The target is a LytTr DNA-binding domain-containing protein from Arcicella, and the sequence used here may be just one domain of it.

Target sequence: MNLQPLRPAPFGNFTVKVINLLGKKYLLVPDQAKMRRVLLKDIVRLEGVRNYTLIHLTNGEVMISSRTLKVYDYVLEGADFLRIHKAHLINMKCLHRYEAEGMFAVMQNKDKISISRRKRKDFQDRIAIK

Starting binder, a 67-residue minibinder: GLAEYQRRTRDFEAIERRHRRPIARMASAGRSRLARRRLRRLARQVHGLRRELWRDYLASVRRAAAQ

The two are predicted to dock like this:
Amino acid sequence: MNLQPLRPAPFGNFTVKVINLLGKKYLLVPDQAKMRRVLLKDIVRLEGVRNYTLIHLTNGEVMISSRTLKVYDYVLEGADFLRIHKAHLINMKCLHRYEAEGMFAVMQNKDKISISRRKRKDFQDRIAIK
Amino acid sequence: GLAEYQRRTRDFEAIERRHRRPIARMASAGRSRLARRRLRRLARQVHGLRRELWRDYLASVRRAAAQ
Repeated sequence: MNLQPLRPAPFGNFTVKVINLLGKKYLLVPDQAKMRRVLLKDIVRLEGVRNYTLIHLTNGEVMISSRTLKVYDYVLEGADFLRIHKAHLINMKCLHRYEAEGMFAVMQNKDKISISRRKRKDFQDRIAIK
Repeated sequence: GLAEYQRRTRDFEAIERRHRRPIARMASAGRSRLARRRLRRLARQVHGLRRELWRDYLASVRRAAAQ
């Protein structure tokens, strides 16, 4: 069920997507009636909270998006991001280490992110290739 | 509908409060210029989200009235 009608004029034509610009990949995210370009390498992780998505940046800033984590999971497919929990999508390039004893992904910003039971095999396989 | 609008408003207000704490700690740690910049950005994000939620609510009211 889609309860969202046509996007409003201030946010018209705002589709979250990844673009290549001068050899760099950016996520386009709506921000105050504009699209903000966010370098993928500057995104540590995305977190789903009550149908909002929090975008955690390397500089400590957190952006708040009205789009769900599922939208970002789709848009970032193939961009070295991995869904490790129903509420967590992490940038594999920002992964610092894996703590097998509690099943945590430790990010470069020191965040410890729980890896759900269902996602453990995928995560373990992915880090073995790196 | 009204219940969904109220719920989403409560949810993002809780998210905003969660984000204000780390920014306040930056000011206490002597990073006042950065903290002020982050607070201004947060305020703008919240303002934009409030308008978005209100627009979505009004659209839902109009859909119900057309049925």

The site spans several strands and their adjoining loops. On the target's strands, Val49, Tyr52, Leu54, Val62, Met63 and Ile64 offer a largely nonpolar surface, accompanied by the acidic Asp31, Glu47 and Glu61. Its loops contribute polar residues, including Gln32, Arg50, Asn51, Ser66 and Arg67. The binder meets this site with two helices. Every structure and binding effect described here is computed, not measured.

## Trial 1: Pro22Ala

How does Pro22Ala affect the predicted favourability of binding? It goes up. Position 22, in the binder's first helix, makes no lasting contact with the target as either proline or alanine, so direct contacts do not explain the gain. Proline disrupts helical hydrogen bonding, and alanine may simply give a steadier helix. The substitution is carried forward.

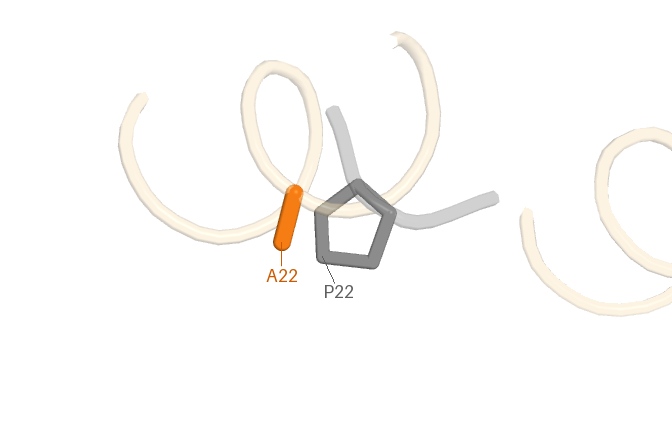
Pro22Ala, with no target residue near enough to draw; close-ups show the old side chain in gray, the new one in orange and target residues in blue. The close-ups each come from a single predicted structure, whose polar contacts are dashed; the text counts only contacts that most of the models share.

## Trial 2: Arg8Trp

Is Arg8Trp a neutral change for predicted binding? No, it is detrimental. In the first helix, the binder's Arg8 rests against the target's Tyr52 and hydrogen-bonds to the backbone of Asn51 and Ser66. Tryptophan lies against all of these and the target's Arg7, but gives up the side-chain hydrogen bonds. The binder's Glu52 also loses its links to Ser66 and Arg67. Extra packing apparently cannot replace the polar contacts, and Arg8 stays.

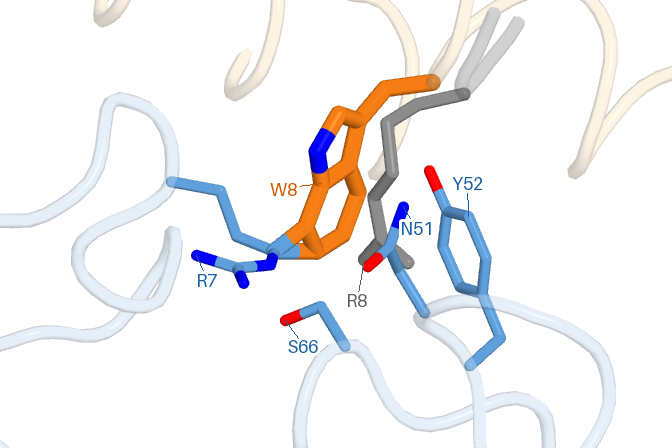
Arg8Trp beside the target's Arg7, Asn51, Tyr52 and Ser66.

## Trial 3: Arg8Met

Which way does Arg8Met move predicted binding? Downward from the best design so far. Methionine is long and flexible like arginine, and it touches the target's Asn51 and Tyr52. The binder's main-chain hydrogen bond to Tyr52 survives, but the side chain cannot donate any to the target's backbone. Together with tryptophan, this suggests that arginine's polar tip matters, so it is retained.

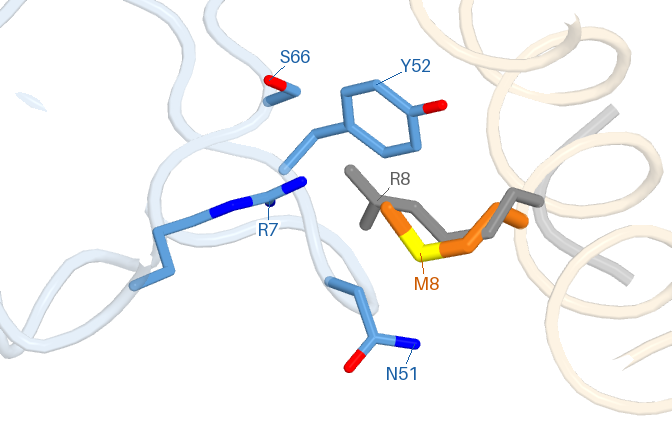
Arg8Met with the target's Arg7, Asn51, Tyr52 and Ser66.

## Trial 4: Leu53Phe

What happens to the computed favourability of binding with Leu53Phe? It falls sharply. Leu53, in the binder's second helix, only grazes the target's Tyr52. Phenylalanine presses against that ring, but the binder shifts position, and its Arg8 and Arg38 lose contacts with the target's Ser66 and Glu61, respectively. The larger side chain probably fits only by displacing the rest of the interface. Leucine stays.

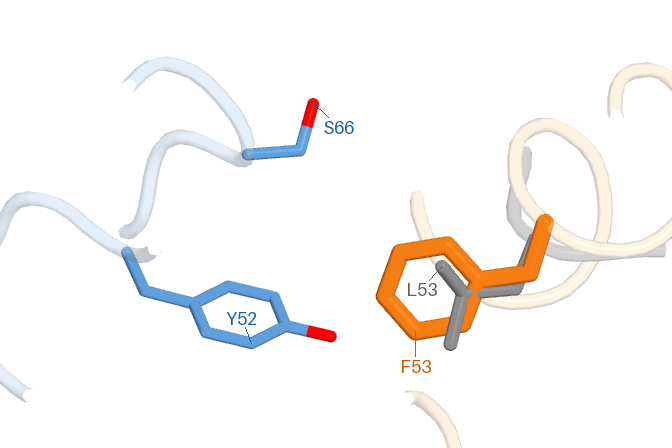
Leu53Phe near the target's Tyr52 and Ser66.

## Trial 5: Gly48Asn

Is Gly48Asn expected to leave binding unchanged? No, it is expected to weaken it. Gly48, in the second helix, hardly reaches the target's Gln32, whereas asparagine leans on it without forming a hydrogen bond. The added contact does not itself explain the loss, though confining a polar amide without a partner could be costly. Glycine is kept.

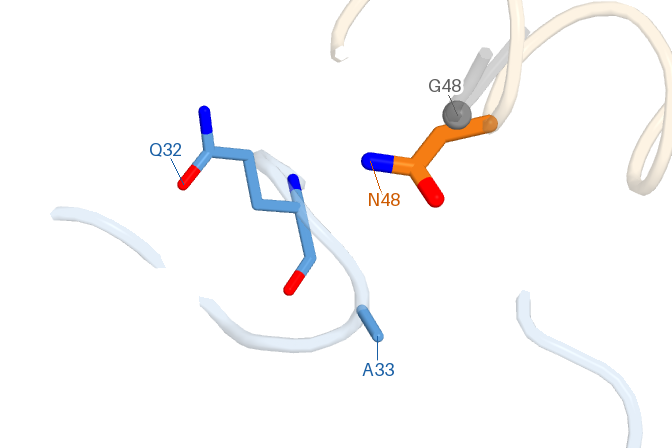
Gly48Asn next to the target's Gln32 and Ala33.

## Trial 6: Gln45Val

In which direction does modelled binding go with Gln45Val? Steeply downward. From the second helix, the binder's Gln45 lies against the target's Met63 and hydrogen-bonds to the backbone of Val62 and Ile64. Valine has no polar group to satisfy that strand edge, which may explain the loss. The variant has no reliable placement on the target, so its contacts cannot be described, and it is set aside.

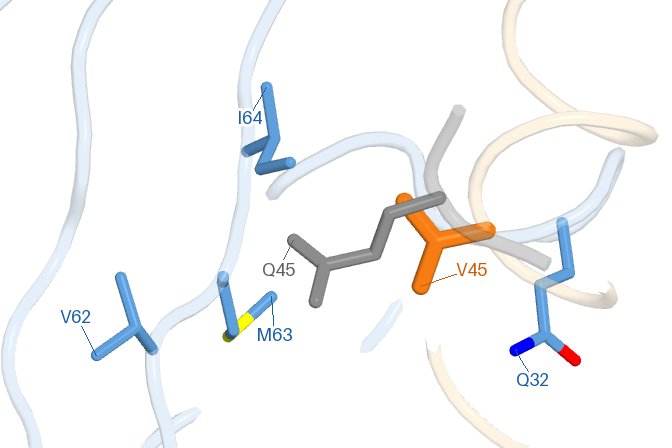
Gln45Val with the target's Gln32, Val62, Met63 and Ile64.

## Trial 7: Phe12Trp

How does the predicted favourability of binding respond to Phe12Trp? It drops a long way. The binder's Phe12, in the first helix, sits against the target's Tyr52, and tryptophan does the same. The contacts give little explanation for so large a fall, but the bigger ring system may be too bulky for this space. The substitution is not kept.

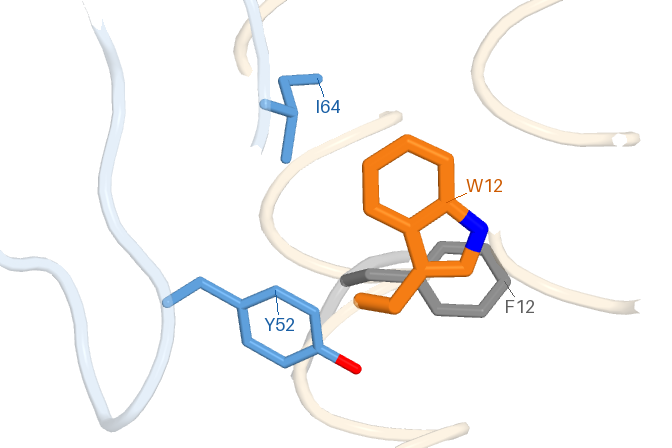
Phe12Trp beside the target's Tyr52 and Ile64.

## Trial 8: Gln45Leu

Is Gln45Leu neutral as far as computed binding goes? No, it is strongly detrimental. Leucine is closer to glutamine in size than valine is, yet again the binder cannot be placed with confidence. Neither replacement can hydrogen-bond to the backbone of the target's Val62 and Ile64, which points to lost polarity as the likely problem. Gln45 remains.

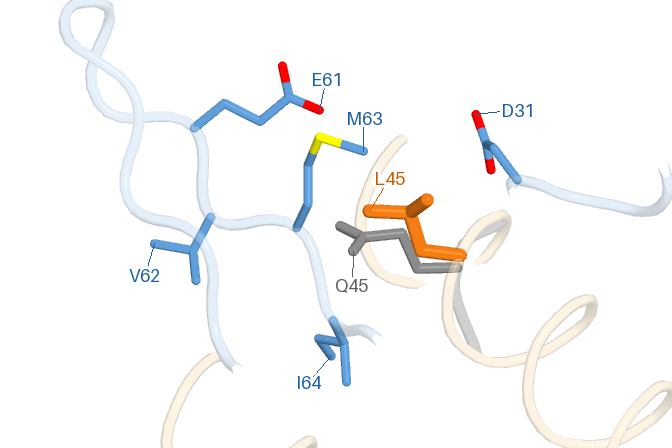
Gln45Leu laid onto the earlier design's pose, with the target's Asp31, Glu61, Val62, Met63 and Ile64.

## Trial 9: Phe12Leu

Which way does predicted binding move with Phe12Leu? Upward. Leucine preserves the contact with the target's Tyr52, and elsewhere the binder's Arg41 gains a salt bridge to Asp31. That bridge also appears in the less favourable Arg8Met variant, so it is a doubtful explanation. With tryptophan far worse and leucine better, position 12 seems to suit a compact nonpolar side chain. Leu12 joins Ala22 in the best design so far.

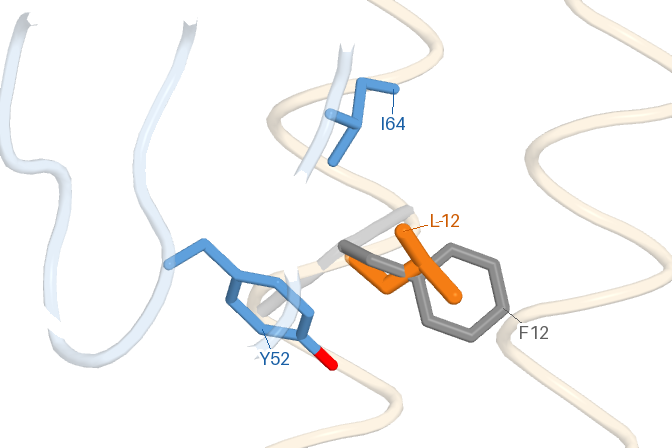
Phe12Leu against the target's Tyr52 and Ile64.

## Trial 10: Ile15Leu

What does Ile15Leu do to the modelled favourability of binding? It lowers it greatly. Ile15, in the first helix, nestles among the target's Val49, Tyr52 and Ile64. With leucine, no dependable bound arrangement emerges. The two side chains have the same atoms but branch at different points, so this patch probably selects for shape as well as hydrophobicity. Isoleucine stays.

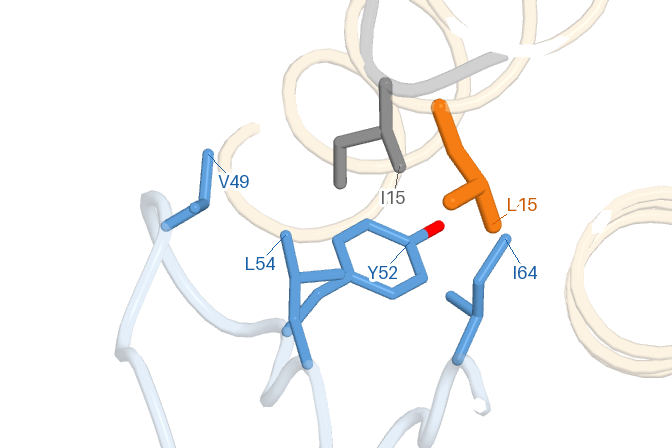
Ile15Leu laid onto the earlier design's pose, among the target's Val49, Tyr52, Leu54 and Ile64.

## Trial 11: Arg7Gln

Is Arg7Gln a neutral change for predicted binding? Yes, essentially neutral. The binder's position 7, in the first helix, has no persistent target contact before or after. Its positive charge appears dispensable, unlike the arginine next door at position 8. With no clear gain, the substitution is not adopted.

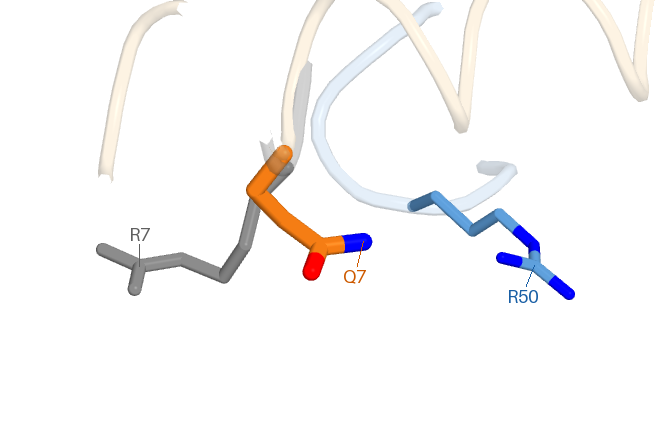
Arg7Gln in the binder, near the target's Arg50.

## Trial 12: Ser60Asp

In which direction does Ser60Asp shift computed binding? In neither to any clear degree. Position 60 lies toward the end of the binder's second helix, and neither serine nor aspartate holds a contact with the target. The added negative charge seems to have no partner there, and the best design so far keeps its serine.

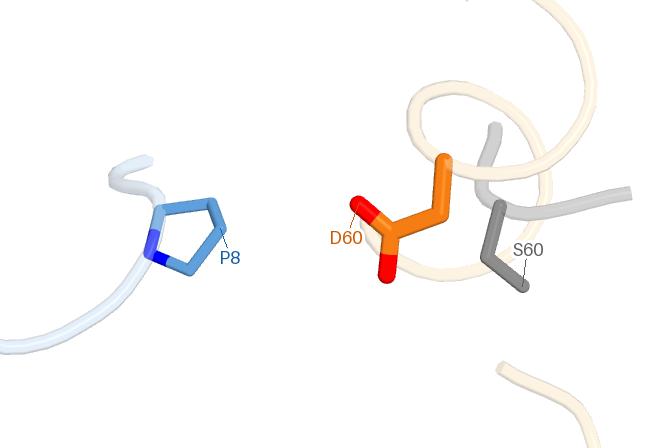
Ser60Asp near the target's Pro8.

## Trial 13: His19Leu

How is the predicted favourability of binding affected by His19Leu? It rises. His19, in the first helix, lies on the target's Leu54, Val62 and Ile64. Leucine touches only Val62 and Ile64, while the binder's Gln45 picks up contact with Met63. The likely advantage is a better chemical match, since leucine covers this oily surface without burying histidine's polar nitrogens. Leu19 is carried forward with Leu12 and Ala22.

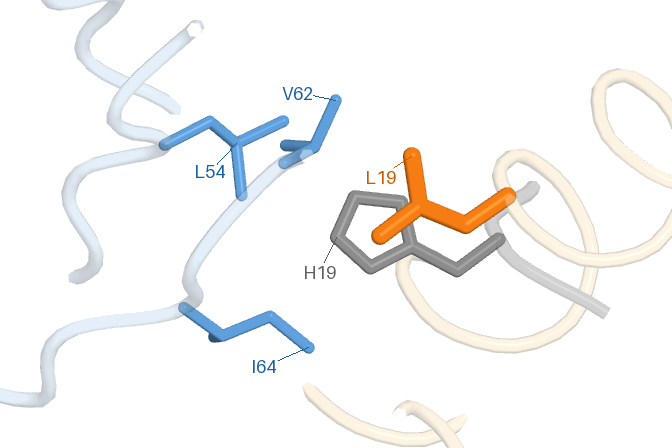
His19Leu over the target's Leu54, Val62 and Ile64.

## Trial 14: Ala24Gly

Is Ala24Gly neutral for modelled binding? Yes, there is little difference. Neither residue at this first-helix position keeps in touch with the target. Elsewhere, the binder's Arg8 trades packing on Tyr52 for packing on Asn51 and loses its hydrogen bond to Ser66, which suggests some freedom in how it sits. Alanine is retained.

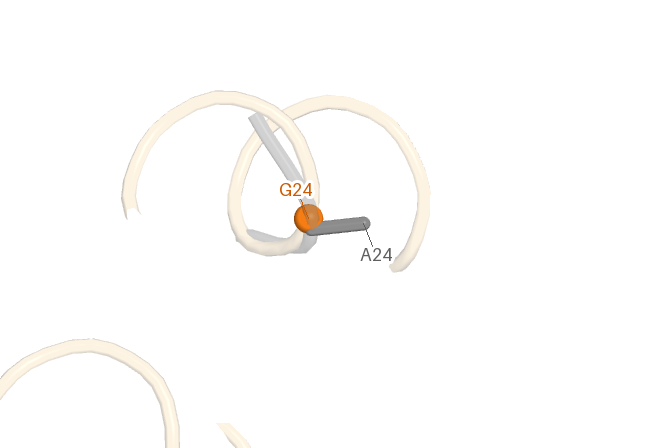
Ala24Gly, with no target residue close enough to be shown.

## Trial 15: Arg44Phe

Which way does Arg44Phe take predicted binding? It stays roughly level. In the second helix, the binder's Arg44 rests on the target's Gln32, and phenylalanine takes over that contact. The salt bridge from the binder's Glu52 to Arg67 disappears without evident cost. Touching Gln32 apparently requires no charge at this position, but the ring brings no advantage and is not kept.

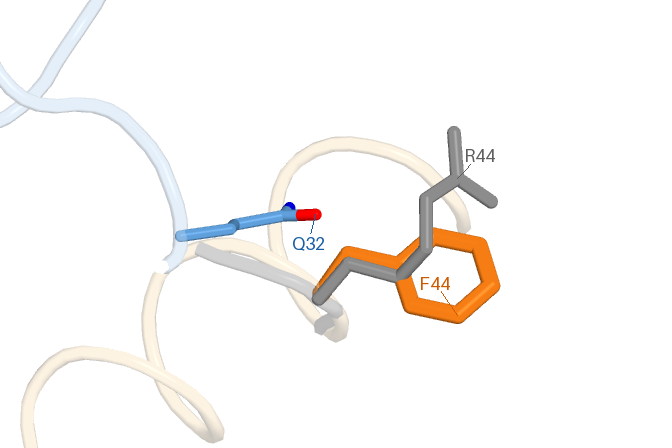
Arg44Phe beside the target's Gln32.

## Trial 16: Arg41Lys

How does Arg41Lys affect the computed favourability of binding? It is largely unaffected. The binder's Arg41, in the second helix, forms salt bridges with the target's Asp31 and Glu61, close to the similarly charged Arg36. Lysine keeps the Glu61 bridge and remains near Arg36, but loses the link to Asp31. A positive charge paired with Glu61 may be sufficient. Arginine stays in place.

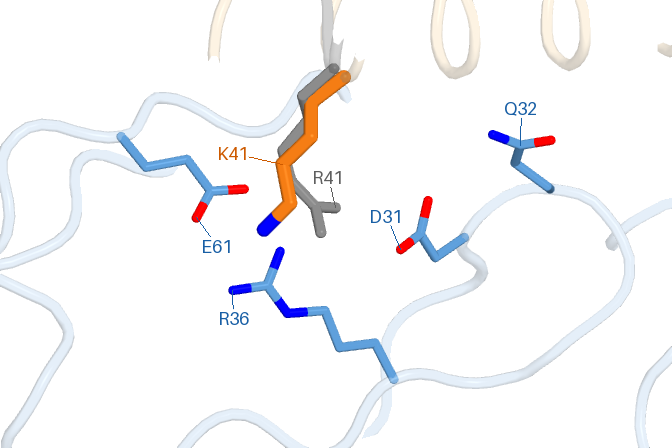
Arg41Lys among the target's Asp31, Gln32, Arg36 and Glu61.

## Trial 17: Gln45Thr

Is Gln45Thr predicted to be neutral for binding? Yes, about neutral. Threonine gives up glutamine's hydrogen bonds to the target's Val62 and Ile64 backbone, but makes one to Gln32 and packs against Ile64. It resembles valine in shape, so its hydroxyl may be what makes it tolerable, although valine was tested on an earlier design. Position 45 seems to need a hydrogen-bonding side chain, with some choice of partner. Glutamine is kept.

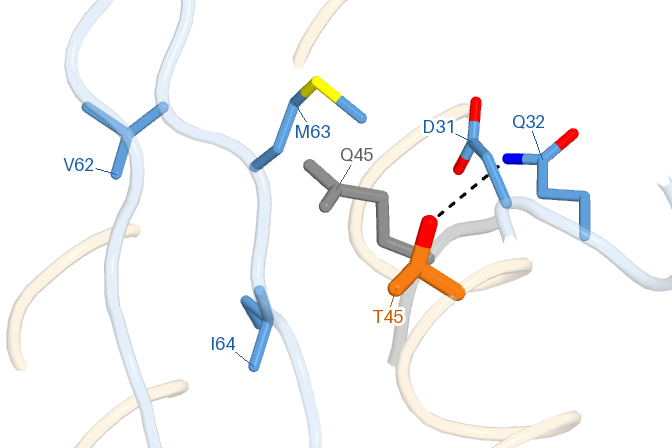
Gln45Thr with the target's Asp31, Gln32, Val62, Met63 and Ile64.

## The final design

The best design overall is the one from trial 13, carrying Phe12Leu + His19Leu + Pro22Ala. It is predicted to bind far better than the starting design, with a confidently modelled interface.

Final binder sequence: GLAEYQRRTRDLEAIERRLRRAIARMASAGRSRLARRRLRRLARQVHGLRRELWRDYLASVRRAAAQ

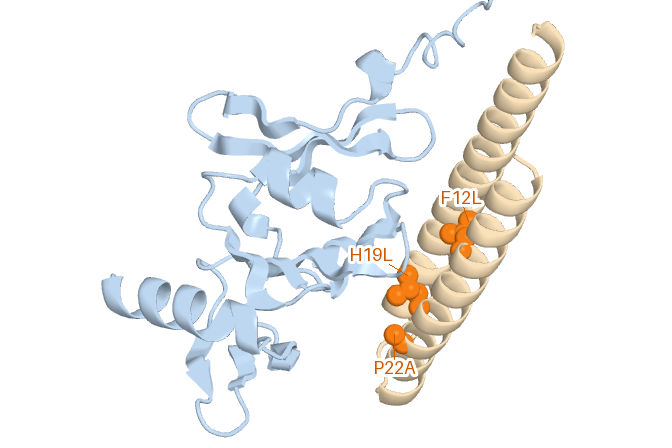
The whole final complex, with the target in pale blue, the binder in pale orange and the side chains that differ from the start as orange spheres.

## What this target wants

The predictions favor a closely fitted nonpolar stripe on the binder's first helix. Leu12, Ile15 and Leu19 together cover the target's Val49, Tyr52, Leu54, Val62 and Ile64. They favor compact leucine at 12, isoleucine's particular shape at 15 and leucine over histidine at 19, with alanine replacing proline at 22, away from the interface.

Around that stripe, they favor polar partners: arginine at binder position 8 to reach the target's loop backbone, and glutamine or threonine at 45 to hydrogen-bond to the strand edge or Gln32. Either arginine or lysine serves at 41, opposite Glu61. The binder's Arg18 and Glu52 also pair with the target's Glu47 and Arg67, though neither was substituted. Binder positions 7, 24, 44 and 60 tolerate the changes tried.

The predictions argue against nonpolar replacements at 8 and 45, leucine at 15, and added bulk at 12, 48 and 53, even where a larger side chain touches more of the target.